Interviewer: The target is a phage envelope protein from Enterobacteriaceae, or possibly one domain of it. The binder is an 81-residue minibinder.

Target: MELLVRLGHFFEQARSDADYATFANELRRHQVSYYIYFVSTGNMNFVMANDEVVSVKSARGLLRVRAEASHCLTRAAVIRHFARAINFEQYCRDLASAGVFKWIVDLEEETRHYWSKDNTLLYKECLMPP

Starting binder: MKIEPLGVSEDGGRVEFYFAVYKKEEIVLGFFISSSDGKLKVKYAEKYNPLNLRQKVPSSEETKKEVLEEAKKIAEEFLKQ

Computed backbone of the complex, before any changes:
Amino acid sequence: MELLVRLGHFFEQARSDADYATFANELRRHQVSYYIYFVSTGNMNFVMANDEVVSVKSARGLLRVRAEASHCLTRAAVIRHFARAINFEQYCRDLASAGVFKWIVDLEEETRHYWSKDNTLLYKECLMPP
Amino acid sequence: MKIEPLGVSEDGGRVEFYFAVYKKEEIVLGFFISSSDGKLKVKYAEKYNPLNLRQKVPSSEETKKEVLEEAKKIAEEFLKQ
């Protein structure tokens, strides 16, 4: 239970700071191997090195994910969010409209992959630690 | 038995719901889709747990059939909201 609260807190900090490196370091210290963000629900699943799963549920309203996915719209949303042209809330709305059902962050490879509902890879982001 | 919504997709006017289904704390159906026509159908099922991609879903057809009937009842109640 303490881990779930800490992970939820760290997620909130990363959103407000847009500081991936700090968030990733805290997740690694808690033995997180990768995590899944579900764009439609806002829920997160942290998968530990030992395959234990910690789920953090969001109170956010549902976003409908477009069935026809777009590589171009996915890339545009990612670029605008990285450039801080849109906040996290708009980023999720744009990703849903682009057809992104989930993104997966691998903390060992330091990558983020954006997936359609049919598991088509829409965009891959190489995450550069500071 | 527990059913976890994964999300909602939209194709034109058509809305599809995605779930993970558990029995006795064990995932037994990684993913299923309901149709907006009022009937729950499995359109897409994954070999892997959508909540932990390194874990395979146990694939006994008897277990899936048993779980699916109960999961349909729960999901129908969810969809009435």

What does the site look like?

Designer: It consists of strands and adjoining loops. The binder's first strand pairs with the backbone of target Val65 and Ala67, while a binder loop lies near target Tyr34, Phe38 and Asn45. All structures and outcomes here are computed rather than measured, and may be mistaken.

Interviewer: What happens with binder glycine 7 to alanine and leucine 51 to valine?

Designer: Predicted affinity decreases sharply. In the parent, the best design so far, Gly7 grazes the target, while Leu51 packs against target Phe38 and Asn45. The variant has no reliable pose, so neither substitution can be singled out.

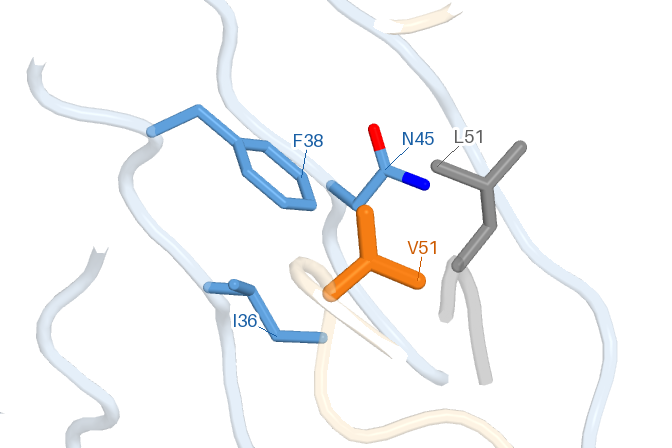
Leucine 51 to valine, overlaid on the parent's pose near target Ile36, Phe38 and Asn45, with the old side chain gray, the new orange and the target blue. Each close-up shows one of several predicted models, with close polar atoms joined by dashes; the text goes by what most predictions agree on, which may be fewer bonds.

Interviewer: And serine 9 to valine with proline 50 to phenylalanine?

Designer: The pair is computed to be favorable and becomes the parent. Ser9 touches only target Lys117, whereas valine also reaches Val65, Ala67 and Phe101. Unlike the loosely engaged proline, Phe50 packs against target Phe101, and its backbone hydrogen-bonds to Lys102. More hydrophobic burial probably helps, though the pose also shifts, adding a salt bridge from binder Glu16 to target Lys117.

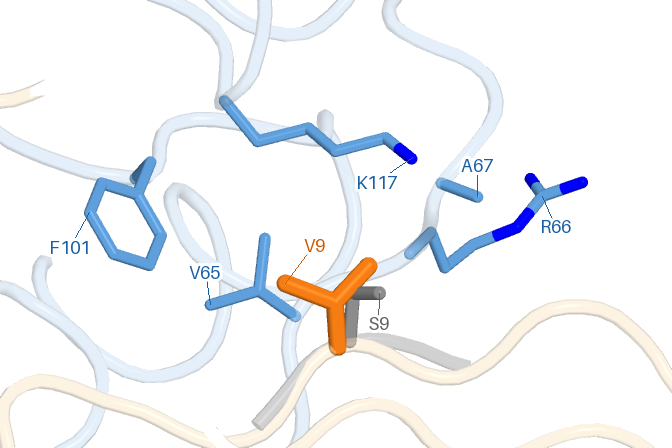
Serine 9 to valine, with target Val65, Ala67, Phe101 and Lys117.

Interviewer: How about tyrosine 22 to histidine, in the binder's second strand?

Designer: It is predicted to be neutral and is not kept. Tyrosine hydrogen-bonds to target Asn45 and packs against it and Ser55; the shorter histidine only brushes them. New hydrogen bonds from binder Glu4 to target Asn43 and Asn45 may compensate.

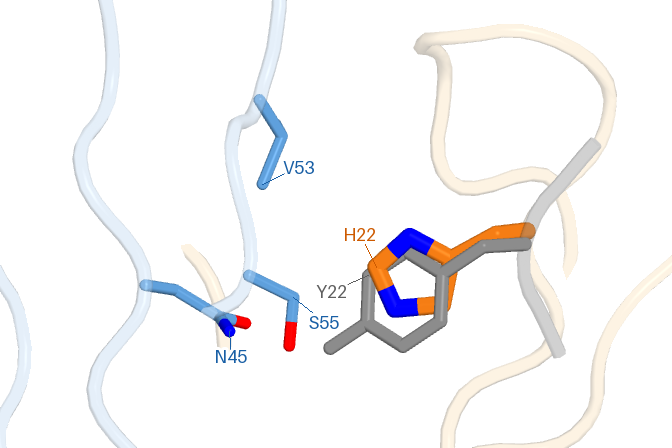
Tyrosine 22 to histidine, with target Asn45, Val53 and Ser55.

Interviewer: What about glutamate 10 to isoleucine, aspartate 11 to glutamate and phenylalanine 78 to valine?

Designer: This variant underperforms in silico, so the parent stays. Ile10 keeps the strand pairing but gives up the salt bridge to target Arg64. Binder positions 11 and 78 still touch target Ala67 and Leu62, respectively. Losing a polar partner for the arginine could matter, but that change is not isolated.

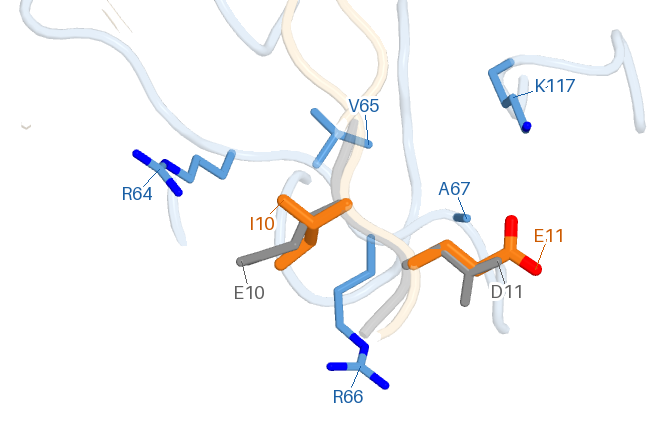
Glutamate 10 to isoleucine and aspartate 11 to glutamate, with target Arg64, Arg66 and Ala67.

Interviewer: Suppose we combine glycine 7 to alanine, glutamate 10 to glutamine and asparagine 52 to aspartate?

Designer: Predicted affinity increases, and all three carry forward. Alanine's methyl group packs against target Phe101, which glycine hardly reaches. Gln10 trades the salt bridge with target Arg64 for a hydrogen bond, so a charge seems unnecessary there. Binder position 52, previously just skimming target Ile104, now rests on it and makes a backbone hydrogen bond to Tyr34. The credit cannot be divided.

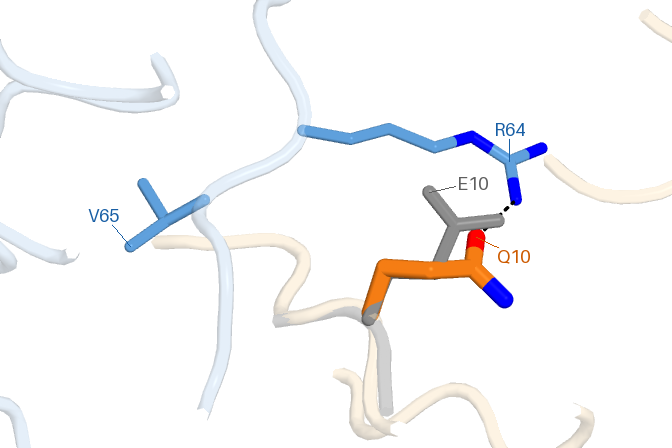
Glutamate 10 to glutamine, with target Arg64 and Val65.

Interviewer: What does tyrosine 18 to asparagine do, in the second strand?

Designer: It is predicted to be strongly deleterious and is dropped. Both residues touch target Phe101, and asparagine even adds a hydrogen bond to Lys117, so the contacts alone don't explain it. The aromatic ring may cover Phe101 better or support the binder's fold.

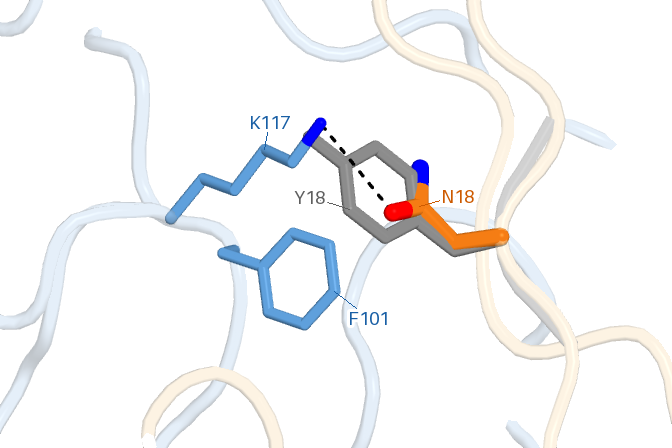
Tyrosine 18 to asparagine, with target Phe101 and Lys117.

Interviewer: And leucine 6 to glutamate, valine 8 to tryptophan and arginine 54 to tyrosine?

Designer: Together they are computed to be highly unfavorable, and the parent stands. There, Leu6 packs against target Phe38, Val8 against Leu62, and Arg54 skims Tyr34. No dependable pose emerges for the variant. Putting charge and bulk into hydrophobic positions on the pairing strand may be responsible.

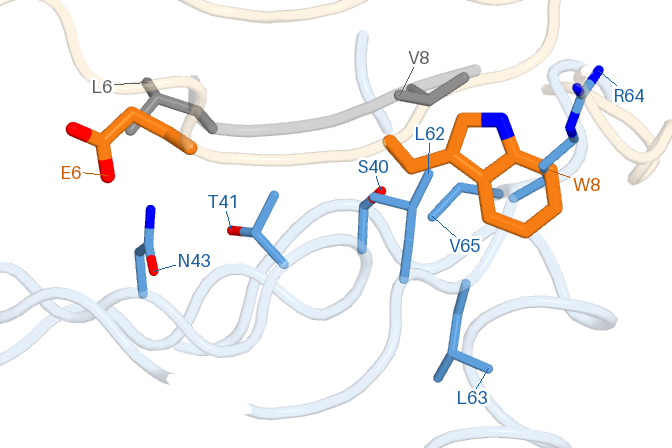
Valine 8 to tryptophan and leucine 6 to glutamate, overlaid on the parent's pose near target Ser40, Thr41, Leu62 and Val65.

Interviewer: How does tyrosine 22 to histidine fare in this parent?

Designer: Predicted affinity is essentially unchanged, and tyrosine stays. The hydrogen bond to target Asn45 disappears again, while binder Glu4 bonds to Asn45 and Ser55, possibly filling in.

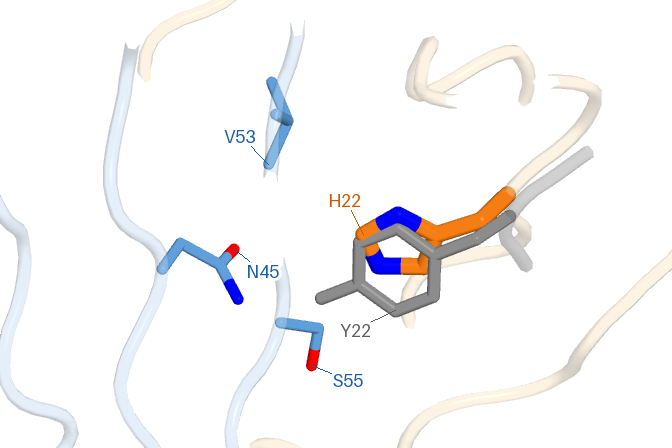
Tyrosine 22 to histidine, beside target Asn45, Val53 and Ser55.

Interviewer: What about glutamate 25 to arginine, in a binder loop?

Designer: The substitution is predicted to be neutral and is left out. It turns a like-charge pairing with target Glu52 into a salt bridge and keeps the backbone hydrogen bond to Val53. Water may screen these charges, and binder Arg14 also ends up near the similarly charged target Lys117.

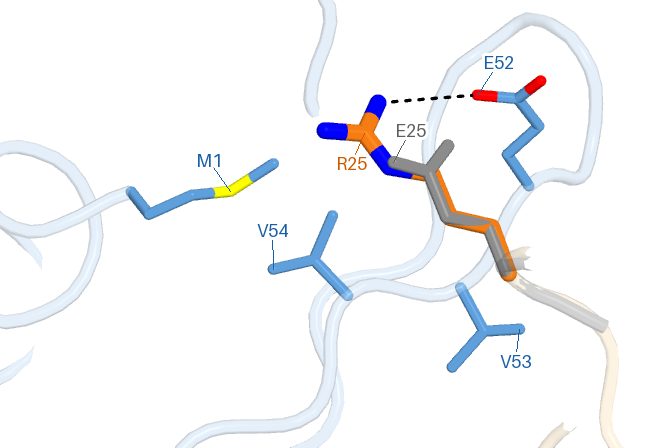
Glutamate 25 to arginine, with target Glu52, Val53 and Val54.

Interviewer: And aspartate 11 to serine, tyrosine 22 to arginine and arginine 54 to lysine?

Designer: The combination underperforms in silico and is discarded. Ser11 loosens the contact with target Ala67, Arg22 loses tyrosine's hold on Asn45, and Lys54 drops a faint contact with Tyr34. Small losses may be adding up.

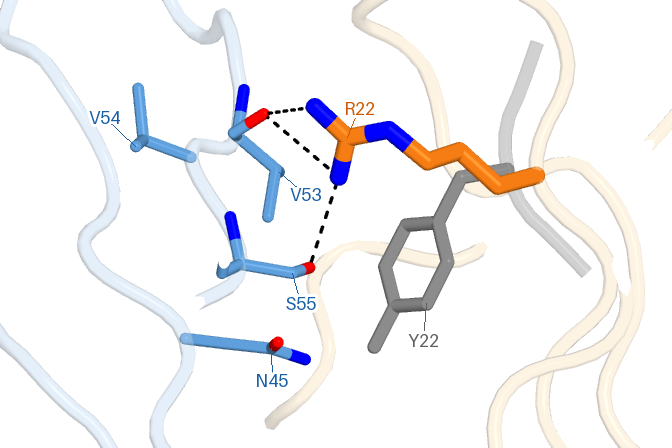
Tyrosine 22 to arginine, with target Asn45, Val53 and Ser55.

Interviewer: What comes of asparagine 49 to glutamine, in the binder's loop?

Designer: Predicted affinity holds about level, so the parent remains. Both residues hydrogen-bond to target Asn119 through their backbone, which a slightly longer side chain need not disturb.

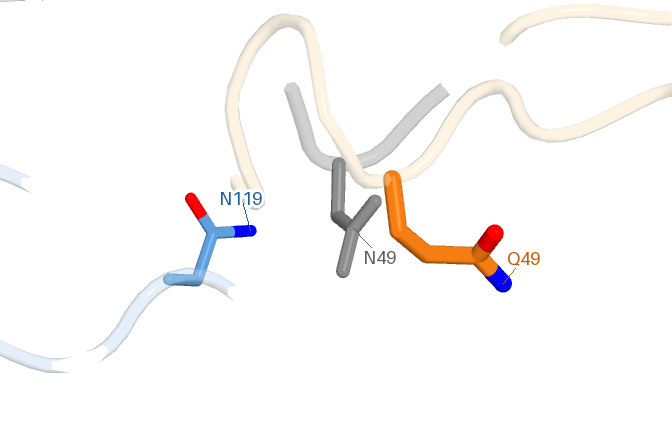
Asparagine 49 to glutamine, with target Asn119.

Interviewer: How about valine 9 to serine, tyrosine 22 to threonine and lysine 47 to tyrosine?

Designer: Predicted affinity falls steeply, and none is kept. In the parent, Val9 nestles among target Val65, Ala67, Phe101 and Lys117, Tyr22 holds Asn45, and Lys47 has no stable partner. Losing valine's packing is a plausible cause, but the variant yields no trustworthy pose to inspect.

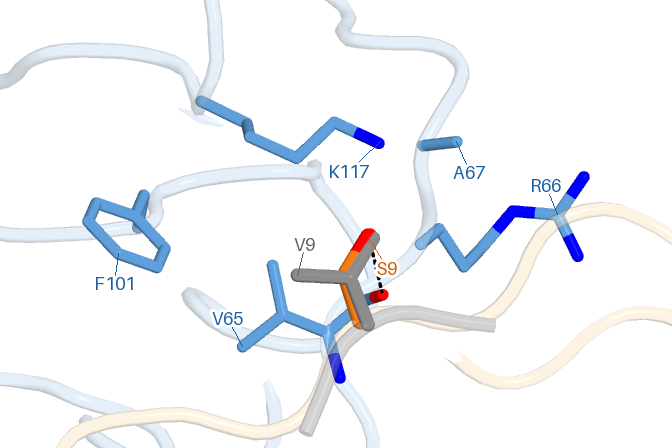
Valine 9 to serine, overlaid near target Val65, Ala67, Phe101 and Lys117.

Interviewer: And leucine 51 to valine by itself?

Designer: It outperforms the parent in silico and carries forward. Leucine packs against target Phe38, while valine only grazes it and its neighbors. Binder Gln55 gains a hydrogen bond to the backbone of target Asp51, so the loop may settle better. This substitution and Ala7 together fare very poorly in the starting design's prediction, which suggests their effect depends on the surrounding residues.

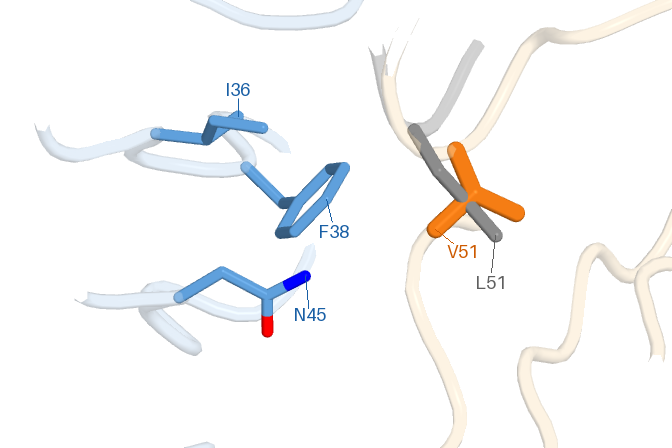
Leucine 51 to valine, with target Ile36, Phe38 and Asn45.

Interviewer: What about tyrosine 22 to histidine with valine 67 to isoleucine, in the binder's helix?

Designer: That pair is computed to be unfavorable, so the parent stays. Histidine loses the close contacts with target Asn45, Val53 and Ser55, and binder Gln55's new hydrogen bond disappears. Binder position 67 has no steady target contact either way. Histidine alone is neutral in earlier predictions, so isoleucine or the changed parent may contribute.

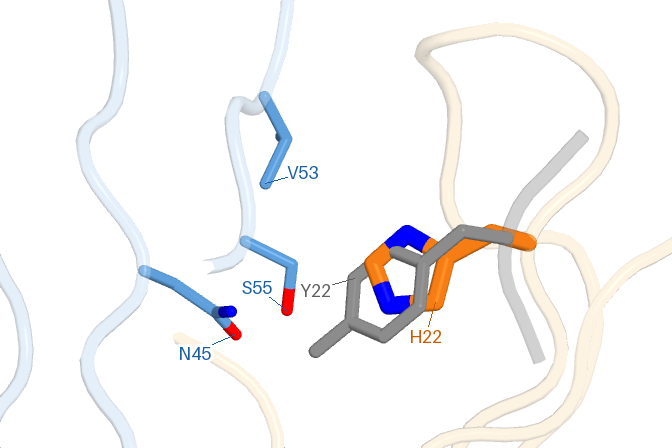
Tyrosine 22 to histidine, near target Asn45, Val53 and Ser55.

Interviewer: And alanine 7 to proline, asparagine 49 to phenylalanine and phenylalanine 78 to leucine?

Designer: They are predicted to be severely deleterious and are dropped. The binder sits differently: position 7 leaves target Phe101 for Asn119, position 49 loses Asn119, and position 78 moves from Leu62 to Lys57. Proline lacks a backbone amide hydrogen and could distort the first strand, though it isn't tested alone.

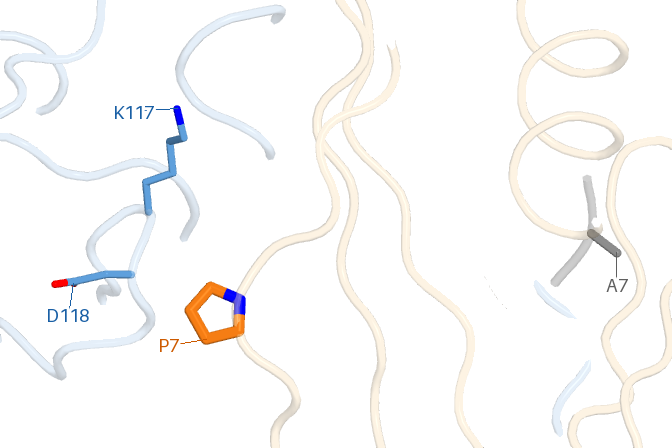
Alanine 7 to proline, with the old binder overlaid on the new pose near target Lys117 and Asp118.

Interviewer: What does glutamate 25 to valine do?

Designer: It is predicted to be neutral and is not adopted. Valine removes the like-charge pairing but retains the packing on target Glu52 and the backbone bond to Val53. As with arginine, charge here seems to matter little.

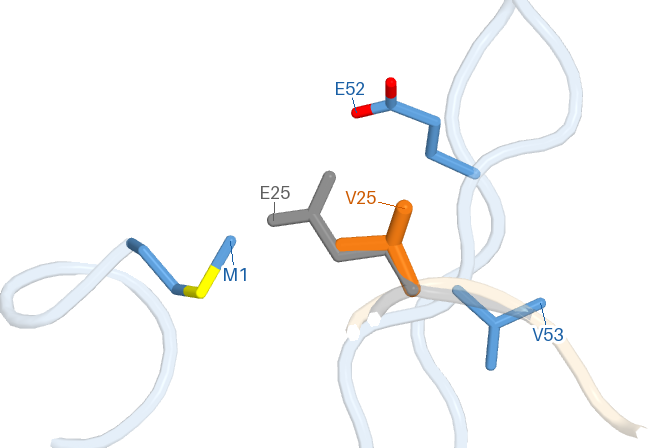
Glutamate 25 to valine, with target Met1, Glu52 and Val53.

Interviewer: Which design comes out best overall?

Designer: The one carrying Ala7, Val9, Gln10, Phe50, Val51 and Asp52. It far outperforms the start in silico, with a confidently modelled interface.

Final binder: MKIEPLAVVQDGGRVEFYFAVYKKEEIVLGFFISSSDGKLKVKYAEKYNFVDLRQKVPSSEETKKEVLEEAKKIAEEFLKQ

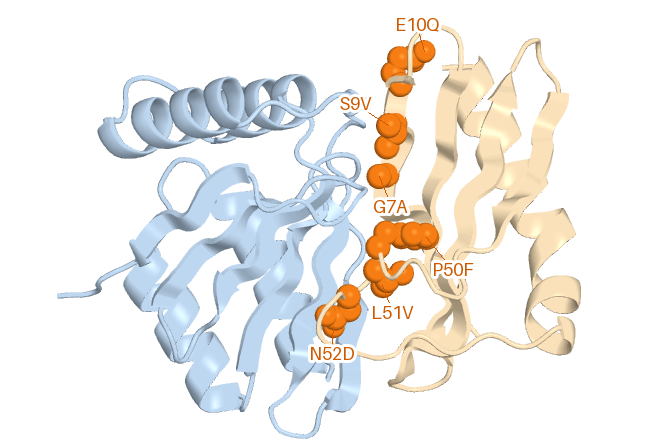
The final complex, with the target pale blue, the binder pale orange and side chains that differ from the start as orange spheres.

Interviewer: What does this target want from a binder?

Designer: The predictions favor a first strand paired with target Val65 and Ala67, with hydrophobic Leu6 and Val8 facing target Phe38 and Leu62. They favor surrounding target Phe101 with small nonpolar side chains at binder positions 7 and 9 and aromatic rings at 18 and 50, with Tyr18 the best supported individually. A polar partner for target Arg64 suits binder position 10, and in the final loop, valine is preferred to leucine at 51, beside Asp52.

Binder positions 25 and 49 bond through their backbone and tolerate the single substitutions tried, while tyrosine remains the safer choice at 22. The predictions argue against a small polar residue at 18 and, less certainly because the evidence comes from combined substitutions, against charge at 6, proline at 7, bulk at 8 or serine at 9.